# Exploring a minibinder's interface with a Vulcanisaeta NADP-binding domain

The binder covered a largely hydrophobic surface of strands and flanking helices, edged with polar and charged side chains. That surface belonged to the 6-phosphogluconate dehydrogenase NADP-binding domain-containing protein of an unclassified Vulcanisaeta, and the sequence shown may be just one domain of it.

Target: MKFCIVGLGRMGRGIAVNLLGRGHVVYGYDVNKSVYQSLTNLGLRALNDASECPTDVDYVILALPTGNEVIDVLKQLHTKSTILDTTTMGIEELNEVLNTVNREGLNYLTVRLEGGPKQAE

Starting minibinder, 93 residues: NQEEYVFDFRMRSAKRILKLLAKEKDDDGDDDFRKMLRKFLKRLEKIEKEFEEYLKKNDDDDDKEELRRIMGLFEDLVQDFGKFILKRIFNDR

Predicted complex (target, then binder):
Amino acid sequence: MKFCIVGLGRMGRGIAVNLLGRGHVVYGYDVNKSVYQSLTNLGLRALNDASECPTDVDYVILALPTGNEVIDVLKQLHTKSTILDTTTMGIEELNEVLNTVNREGLNYLTVRLEGGPKQAE
Amino acid sequence: NQEEYVFDFRMRSAKRILKLLAKEKDDDGDDDFRKMLRKFLKRLEKIEKEFEEYLKKNDDDDDKEELRRIMGLFEDLVQDFGKFILKRIFNDR
């Protein structure tokens, strides 16, 4: 499968490493380019901005610090792919995000992944 | 009320996504994935029915507790769905 990951902090990096290790195609973007070095060694296709996310990916995964950054990314995405957002947000932030989702016609769902994909122990 | 609006939008978005994913897999022949998505969809439809009944009531104090309970059912669904999707993504080669 193909994935686009926006946000390569602790959660996003963990998701990227796992997907790359399973032989998936993974595109990634973060404003902090220093995260790219280790991830590109694992096969990450580093992007210059979120708008470069290919439209044929199976999933777009967001792992961002705040709802404002989610909004900025959503405005750059022109995709019909399912967007799974792992960002922690308060209800006011989420309402603003959902207004953007509605205006852009995006297939968006928040997903709670507390403790990451390996939380089971 | 802003909380009710956000909750209603989240449920409608989840329903659309679940339907889309279940349809997309008919051609791929992944029946187990599609069956699980349909189970999530039935679970969501039950939550939607409870929310619709909640909106028909005009009681003040019971309404806040009932809304919180219904929202909790949805949060459990979202958590279970997240686990399911990640398991599929991480186990699929």
């Amino acid at each position: 499968m193909k994935f686009c990951i926006v946000g390569l902090g602790r959660m996003g990096r963990g998701i990227a490493v796992n997907l790359l290790g399973r032989g998936h195609v993974v595109y990634g973007y973060d404003v902090n380019k220093s995260v790219y070095q280790s991830l590109t060694n694992l096969g990450l296709r580093a992007l210059n901005d979120a708008s470069e996310c290919p439209t044929d990916v199976d999933y777009v995964i967001l792992a961002l610090p705040t709802g404002n950054e989610v909004i900025d990314v959503l405005k750059q995405l022109h995709t019909k792919s399912t967007i799974l957002d792992t960002t922690t947000m308060g209800i006011e932030e989420l309402n603003e995000v959902l207004n953007t989702v509605n205006r852009e016609g995006l297939n968006y769902l928040t997903v709670r992944l507390e403790g990451g994909p390996k939380q089971a122990e | 009320n802003q909380e009710e609006y956000v909750f209603d939008f989240r449920m409608r978005s989840a329903k659309r996504i679940l339907k889309l994913l279940a349809k997309e897999k008919d051609d791929d022949g992944d029946d187990d994935f599609r069956k699980m998505l349909r189970k999530f969809l039935k679970r969501l439809e039950k939550i939607e029915k409870e929310f619709e009944e909640y909106l028909k009531k005009n009681d003040d104090d019971d309404d806040k507790e009932e809304l919180r309970r219904i929202m909790g059912l949805f949060e459990d669904l979202v958590q279970d769905f997240g686990k399911f999707i990640l398991k599929r993504i991480f186990n699929d080669r």

The binder met the target mainly through its first and third helices. Each mutant was built from the best design so far and compared with it, and all mutations were in the binder. The structures and outcomes described here are computed predictions, unverified by experiment.

## 1. V78H

V78H ranked better and was carried forward. In the binder's third helix, valine had only grazed the target's T110, V111 and R112. Histidine rested against L109 and T110 and hydrogen-bonded to both the backbone and side chain of T110. Its polar ring probably satisfied groups that valine could not, although some first-helix contacts were lost.

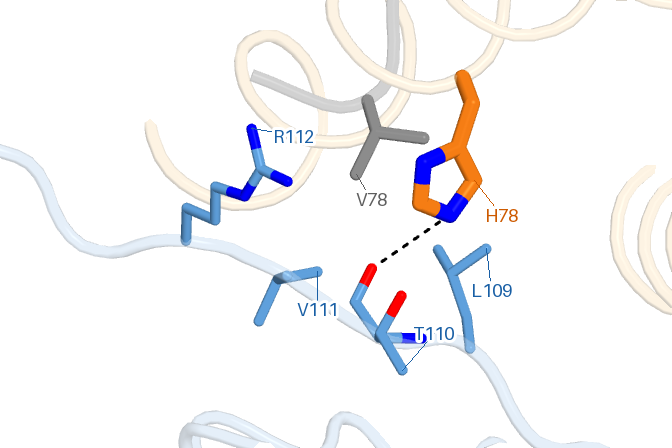
V78H beside target residues L109 to R112, with the old side chain gray, the new one orange and the target's residues blue. In every panel, a dashed line is a polar contact in that particular model; some don't hold up in repeat predictions, and the text doesn't count them.

## 2. I17M + L20V + D92T

With I17M + L20V + D92T, predicted binding was weaker. In the first helix, methionine added the target's T82 to isoleucine's contacts, while the shorter valine withdrew from K80 and T82. In the binder's tail, threonine traded a salt bridge with the target's R22 for contacts with M1 and H24. Losing that charge pair may have contributed.

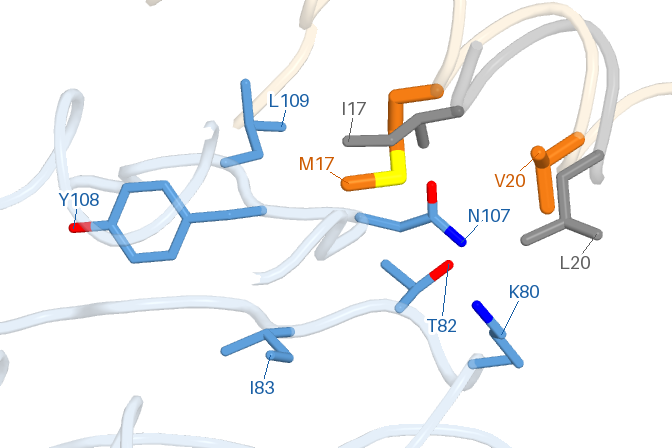
I17M + L20V near the target's K80, T82 and N107 to L109.

## 3. D92L

D92L alone ranked worse. Aspartate had paired with the target's R22, whereas leucine found no lasting partner and the binder shifted. A nonpolar side chain was probably a poor match for this charged rim.

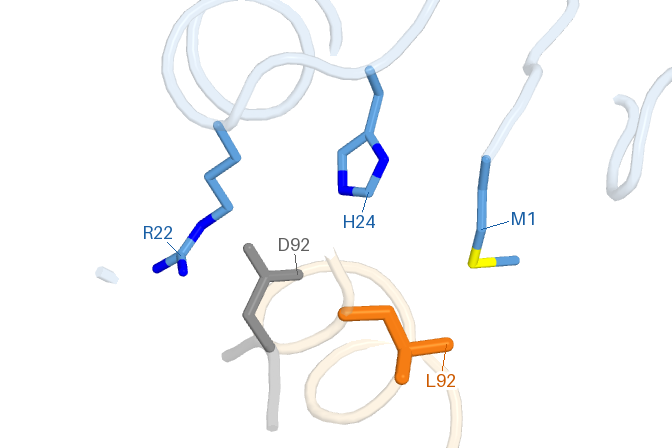
D92L near the target's M1, R22 and H24.

## 4. I85E + N91E

The I85E + N91E mutant ranked far worse, and the model could not place it reliably. The third helix's I85 had lain against the target's Y59 and L84, while N91 in the tail only brushed R22. Burying a charge against hydrophobic residues is costly, making I85E the likelier culprit.

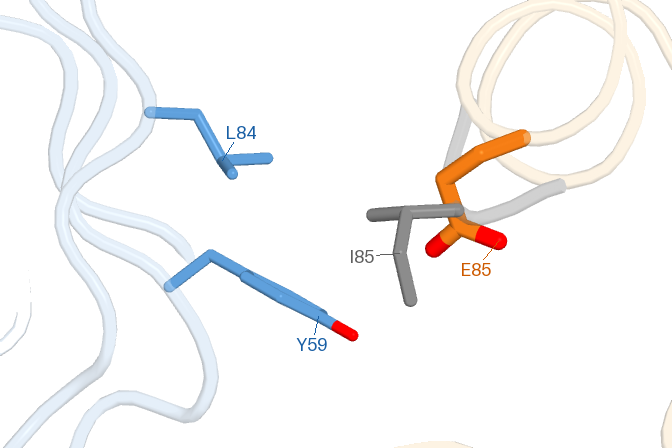
I85E beside the target's Y59 and L84.

## 5. R10K + I17V + D26K

Predicted binding was far stronger with R10K + I17V + D26K, which became the best design so far. In the first helix, K10 touched the target's L98 more lightly than arginine had, and V17 kept N107 and Y108 while exchanging L109 for T82. Loop position 26 had no steady partner before or after. These modest changes did not explain so large a gain or single out one mutation.

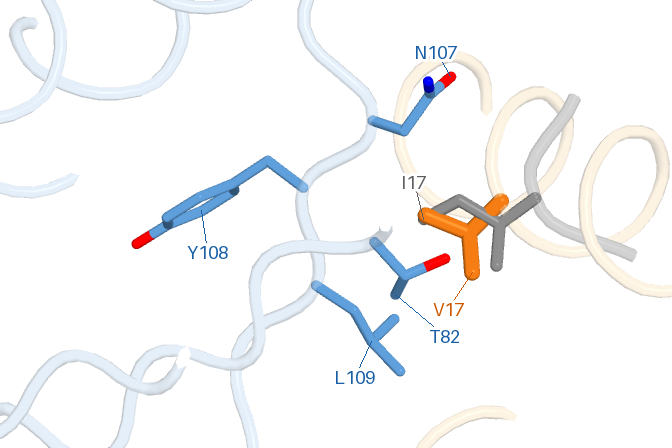
I17V among the target's T82, N107, Y108 and L109.

## 6. D92V

D92V ranked far worse. Aspartate had only light contact with the target's R22 and H24 in this background, and valine skimmed N18, R22, Q119 and A120. Elsewhere, the binder's H78 lost the target's L109 and its I85 lost L84. As with leucine, removing the negative charge may have unsettled the fit.

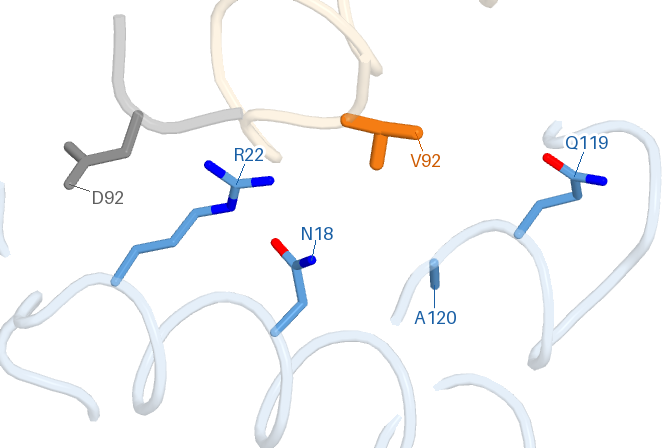
D92V near the target's N18, R22, Q119 and A120, with the old binder laid onto the new pose.

## 7. V17Y

V17Y made predicted binding far weaker and left no dependable model of the complex. Valine had fitted against the target's T82, N107 and Y108, a space probably too tight for an aromatic ring.

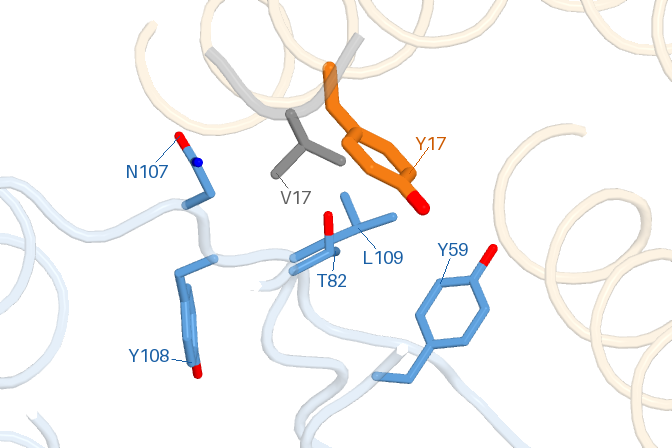
V17Y near the target's Y59, T82 and N107 to L109.

## 8. L21Q + L86T + R88K

Together, L21Q + L86T + R88K ranked worse. In the first helix, Q21 kept leucine's contact with the target's Y59 and added hydrogen bonds to Y59 and T82. In the third, position 88 still grazed the target's M1, but T86 gave up most of leucine's hold on V111 and L113. The lost hydrophobic packing may have outweighed the new bonds.

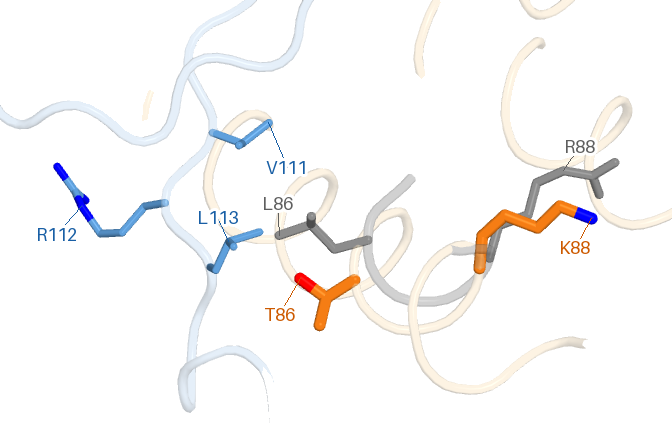
L86T + R88K near the target's V111, R112 and L113.

## 9. Q2S + F90Y

Q2S + F90Y ranked far worse. At the binder's N-terminus, serine lost a faint contact with the target's N95. At the end of the third helix, F90 had nestled among the target's I15, N18, L19 and A120, with a backbone hydrogen bond to R22. Tyrosine retained only N18 and L19, suggesting that its hydroxyl was poorly accommodated.

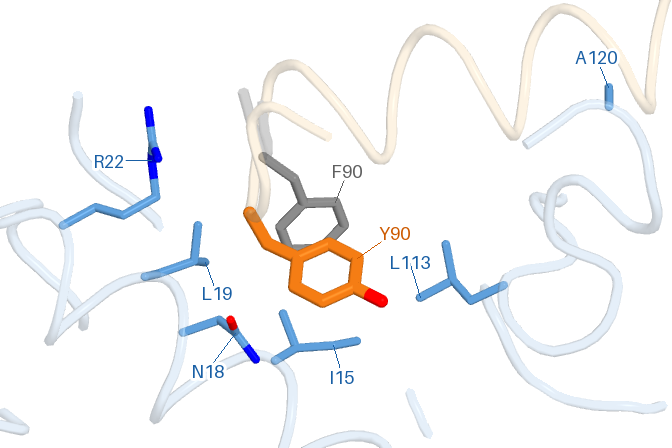
F90Y among the target's I15, N18, L19, R22 and A120.

## 10. F33S + F90R

Predicted binding was far weaker for F33S + F90R. Arginine kept the backbone bond to the target's R22 but left phenylalanine's hydrophobic site to hydrogen-bond with the backbone of Q119. In the second helix, S33 lost a slight contact with the target's Y59. The vacated site was a plausible cause, though removing F33 could also have weakened the binder's fold.

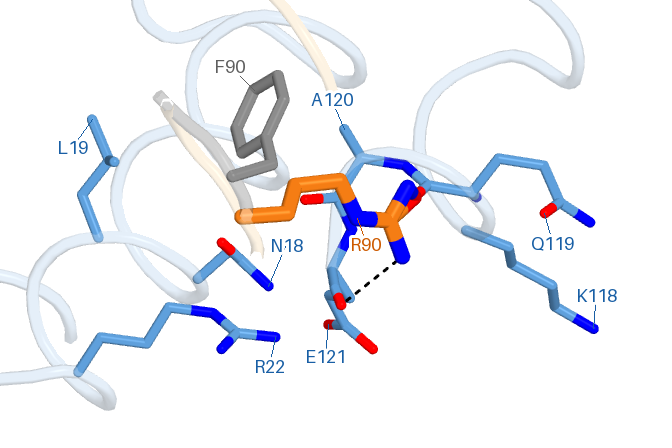
F90R near the target's N18, L19, R22 and Q119.

## 11. R16K

R16K ranked worse. In the first helix, arginine had leaned on the target's N107, while lysine hydrogen-bonded to the backbone of G105 and L106. The binder's F9 also lost the target's N99, and its L86 lost V111. Exposed hydrogen bonds compete with water, so the new ones may have offered little in return.

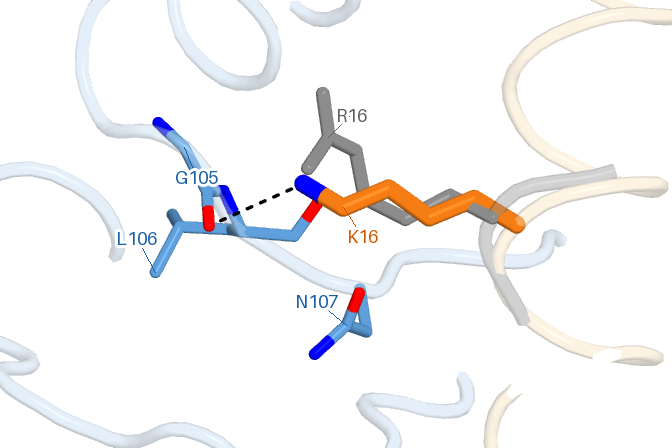
R16K beside the target's G105, L106 and N107.

## 12. F33W + F90L

The pair F33W + F90L ranked far worse. Tryptophan, like phenylalanine, only skimmed the target's Y59. L90 kept L19 and the backbone bond to R22 but lost I15, N18 and A120. Hydrophobicity alone seemed insufficient without phenylalanine's shape, although position 90 was never changed by itself.

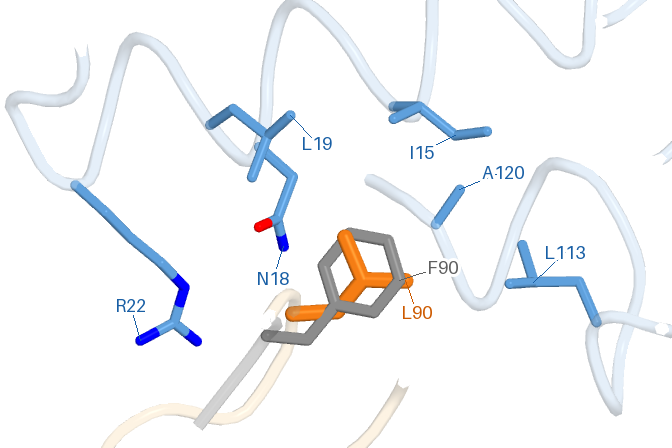
F90L among the target's I15, N18, L19, R22 and A120.

## 13. F9Y + E24K + I89M

F9Y + E24K + I89M weakened predicted binding. In the first helix, Y9 kept the target's L98 but lost N99 and N102, and loop position 24 stayed clear of the target. In the third helix, M89 kept F3 and Y59 and reached the target's L84, which the binder's I85 lost. Methionine may have displaced its neighbour, but the cause was unresolved.

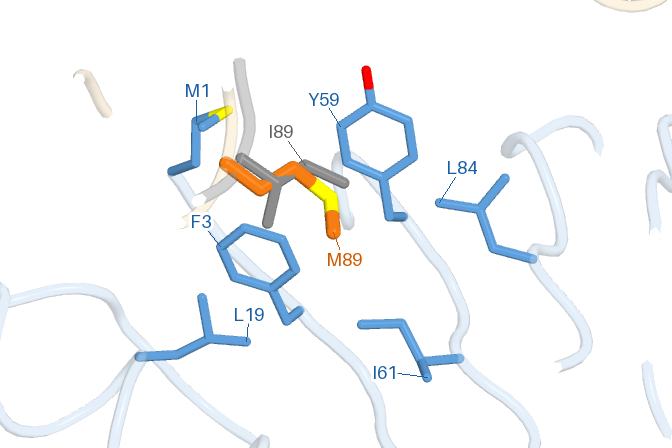
I89M near the target's F3, Y59 and L84.

## 14. L21F + F33Y + I89L

L21F + F33Y + I89L ranked far worse, with no trustworthy placement on the target. All three original residues had touched the target's Y59, F33 only lightly, and I89 had also met F3. Enlarging or reshaping them together may have crowded that tyrosine.

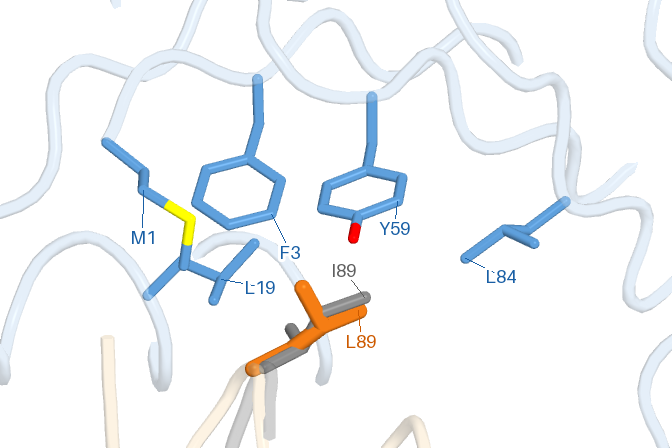
I89L near the target's F3, L19, Y59 and L84.

## 15. F9A + R16N

F9A + R16N ranked better, and both mutations were kept. Alanine still met the target's L98 but gave up N99 and N102, while N16 touched N107 more lightly than arginine had. The binder's Y5 gained a hydrogen bond to the target's N99. Smaller side chains may have let the first helix settle, though neither mutation could be credited alone.

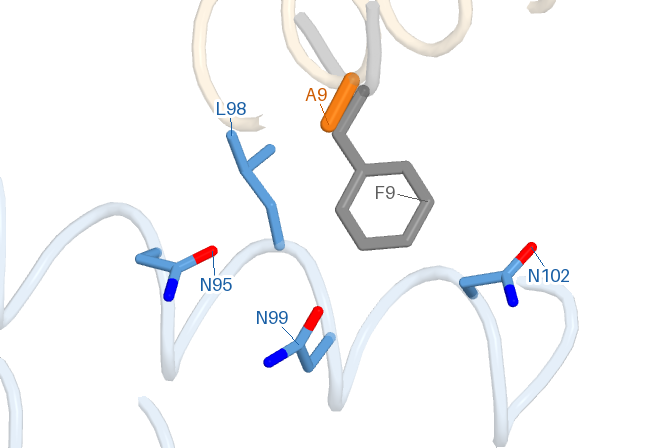
F9A beside the target's N95, L98, N99 and N102.

## 16. N16D

Predicted binding was weaker with N16D. Both side chains only brushed the target's N107, so contacts did not explain the difference. Nearby backbone carbonyls may have disfavored a negative charge.

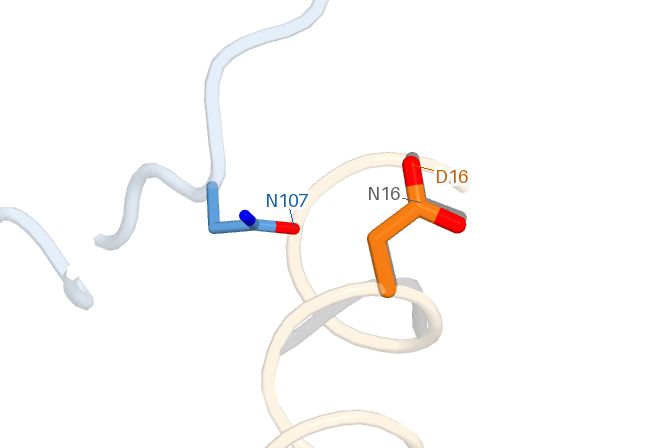
N16D beside the target's N107.

## 17. N16K

N16K ranked about the same and was not adopted. Lysine replaced a light touch on the target's N107 with hydrogen bonds to the backbone of G105 and L106. As in mutant 11, those bonds brought no net advantage.

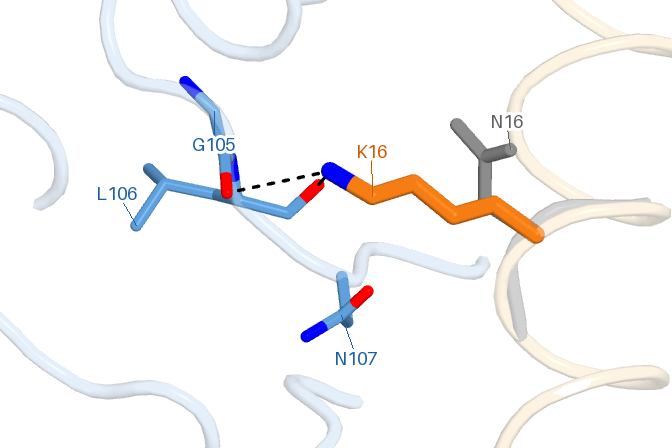
N16K beside the target's G105, L106 and N107.

## 18. A14K + I85M + D92N

The combination A14K + I85M + D92N ranked far worse, and its position on the target was uncertain. The first helix's A14 had sat close to the target's Y108 and L109, I85 had rested on L84, and D92 had formed a salt bridge with R22. Crowding by the longer side chains or loss of the charge pair could each have mattered.

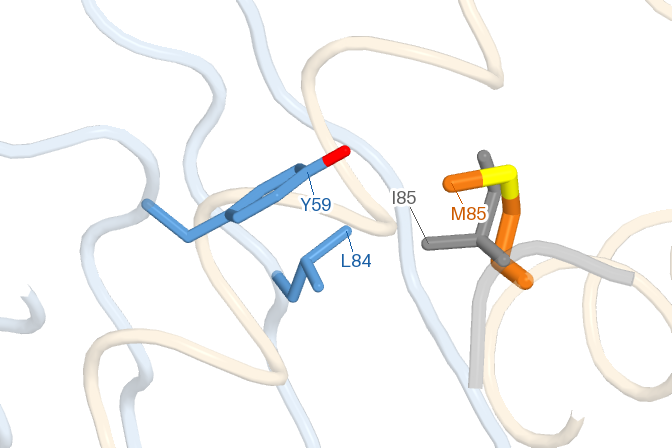
I85M near the target's Y59 and L84, with the mutant laid onto the earlier design's pose.

## 19. Y5S + F81Y + I89V

Y5S + F81Y + I89V ranked worse. In the third helix, Y81 still met the target's L109, and V89 still met F3 and Y59. In the first, serine lost tyrosine's contact with the target's N95 and its hydrogen bond to N99. That was the clearest loss, though not a proven cause.

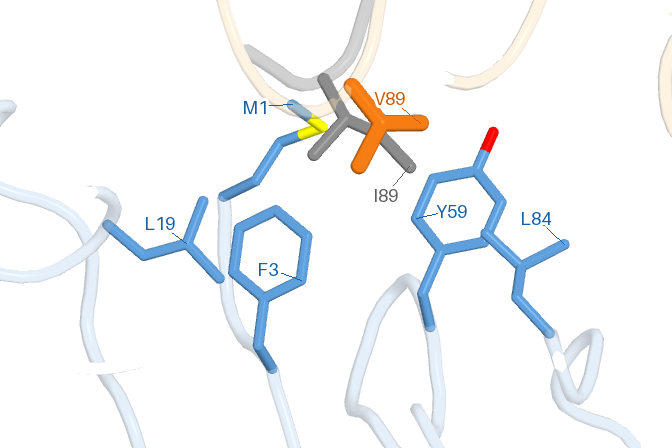
I89V near the target's F3, Y59 and L84.

## The final design

Mutant 15 was the best overall and ranked far better than the start, with a confidently modelled interface. It carried F9A + R10K + R16N + I17V + D26K + V78H.

Final sequence: NQEEYVFDAKMRSAKNVLKLLAKEKKDDGDDDFRKMLRKFLKRLEKIEKEFEEYLKKNDDDDDKEELRRIMGLFEDLHQDFGKFILKRIFNDR

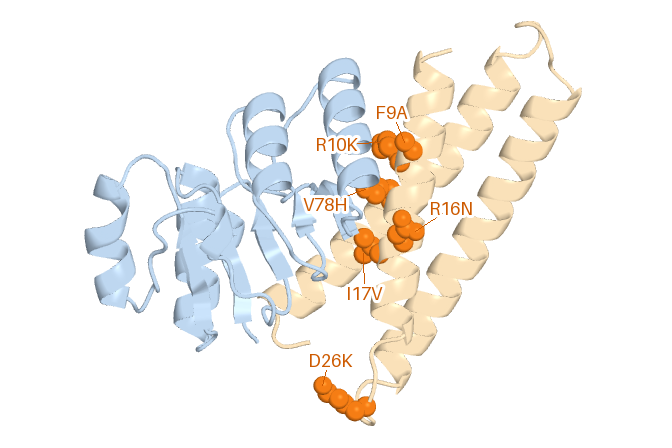
The final complex, with the target pale blue, the binder pale orange and side chains that differ from the start as orange spheres.

## What this target wants from a binder

The predictions favor hydrophobic side chains along the binder's third helix: F81 against the target's L109, I85 against L84, L86 against V111 and L113, I89 against F3 and Y59, and F90 against I15, N18 and L19. Every mutant that altered these ranked lower, though always with other mutations present.

The favored polar partners are the binder's H78 for the target's T110 and its D92 for R22, both supported by single mutations. The final model also pairs the binder's Y5 with the target's N99, its S13 with the backbone of Y108, and its K83 with E114.

On the binder's first helix, the predictions favor a compact residue at 17, accept alanine at 9, and rate asparagine and lysine alike at 16. They argue against an aromatic ring at 17, a negative charge at 16, a hydrophobic residue at 92 and, less certainly, a charge at 85 or added bulk around the target's Y59.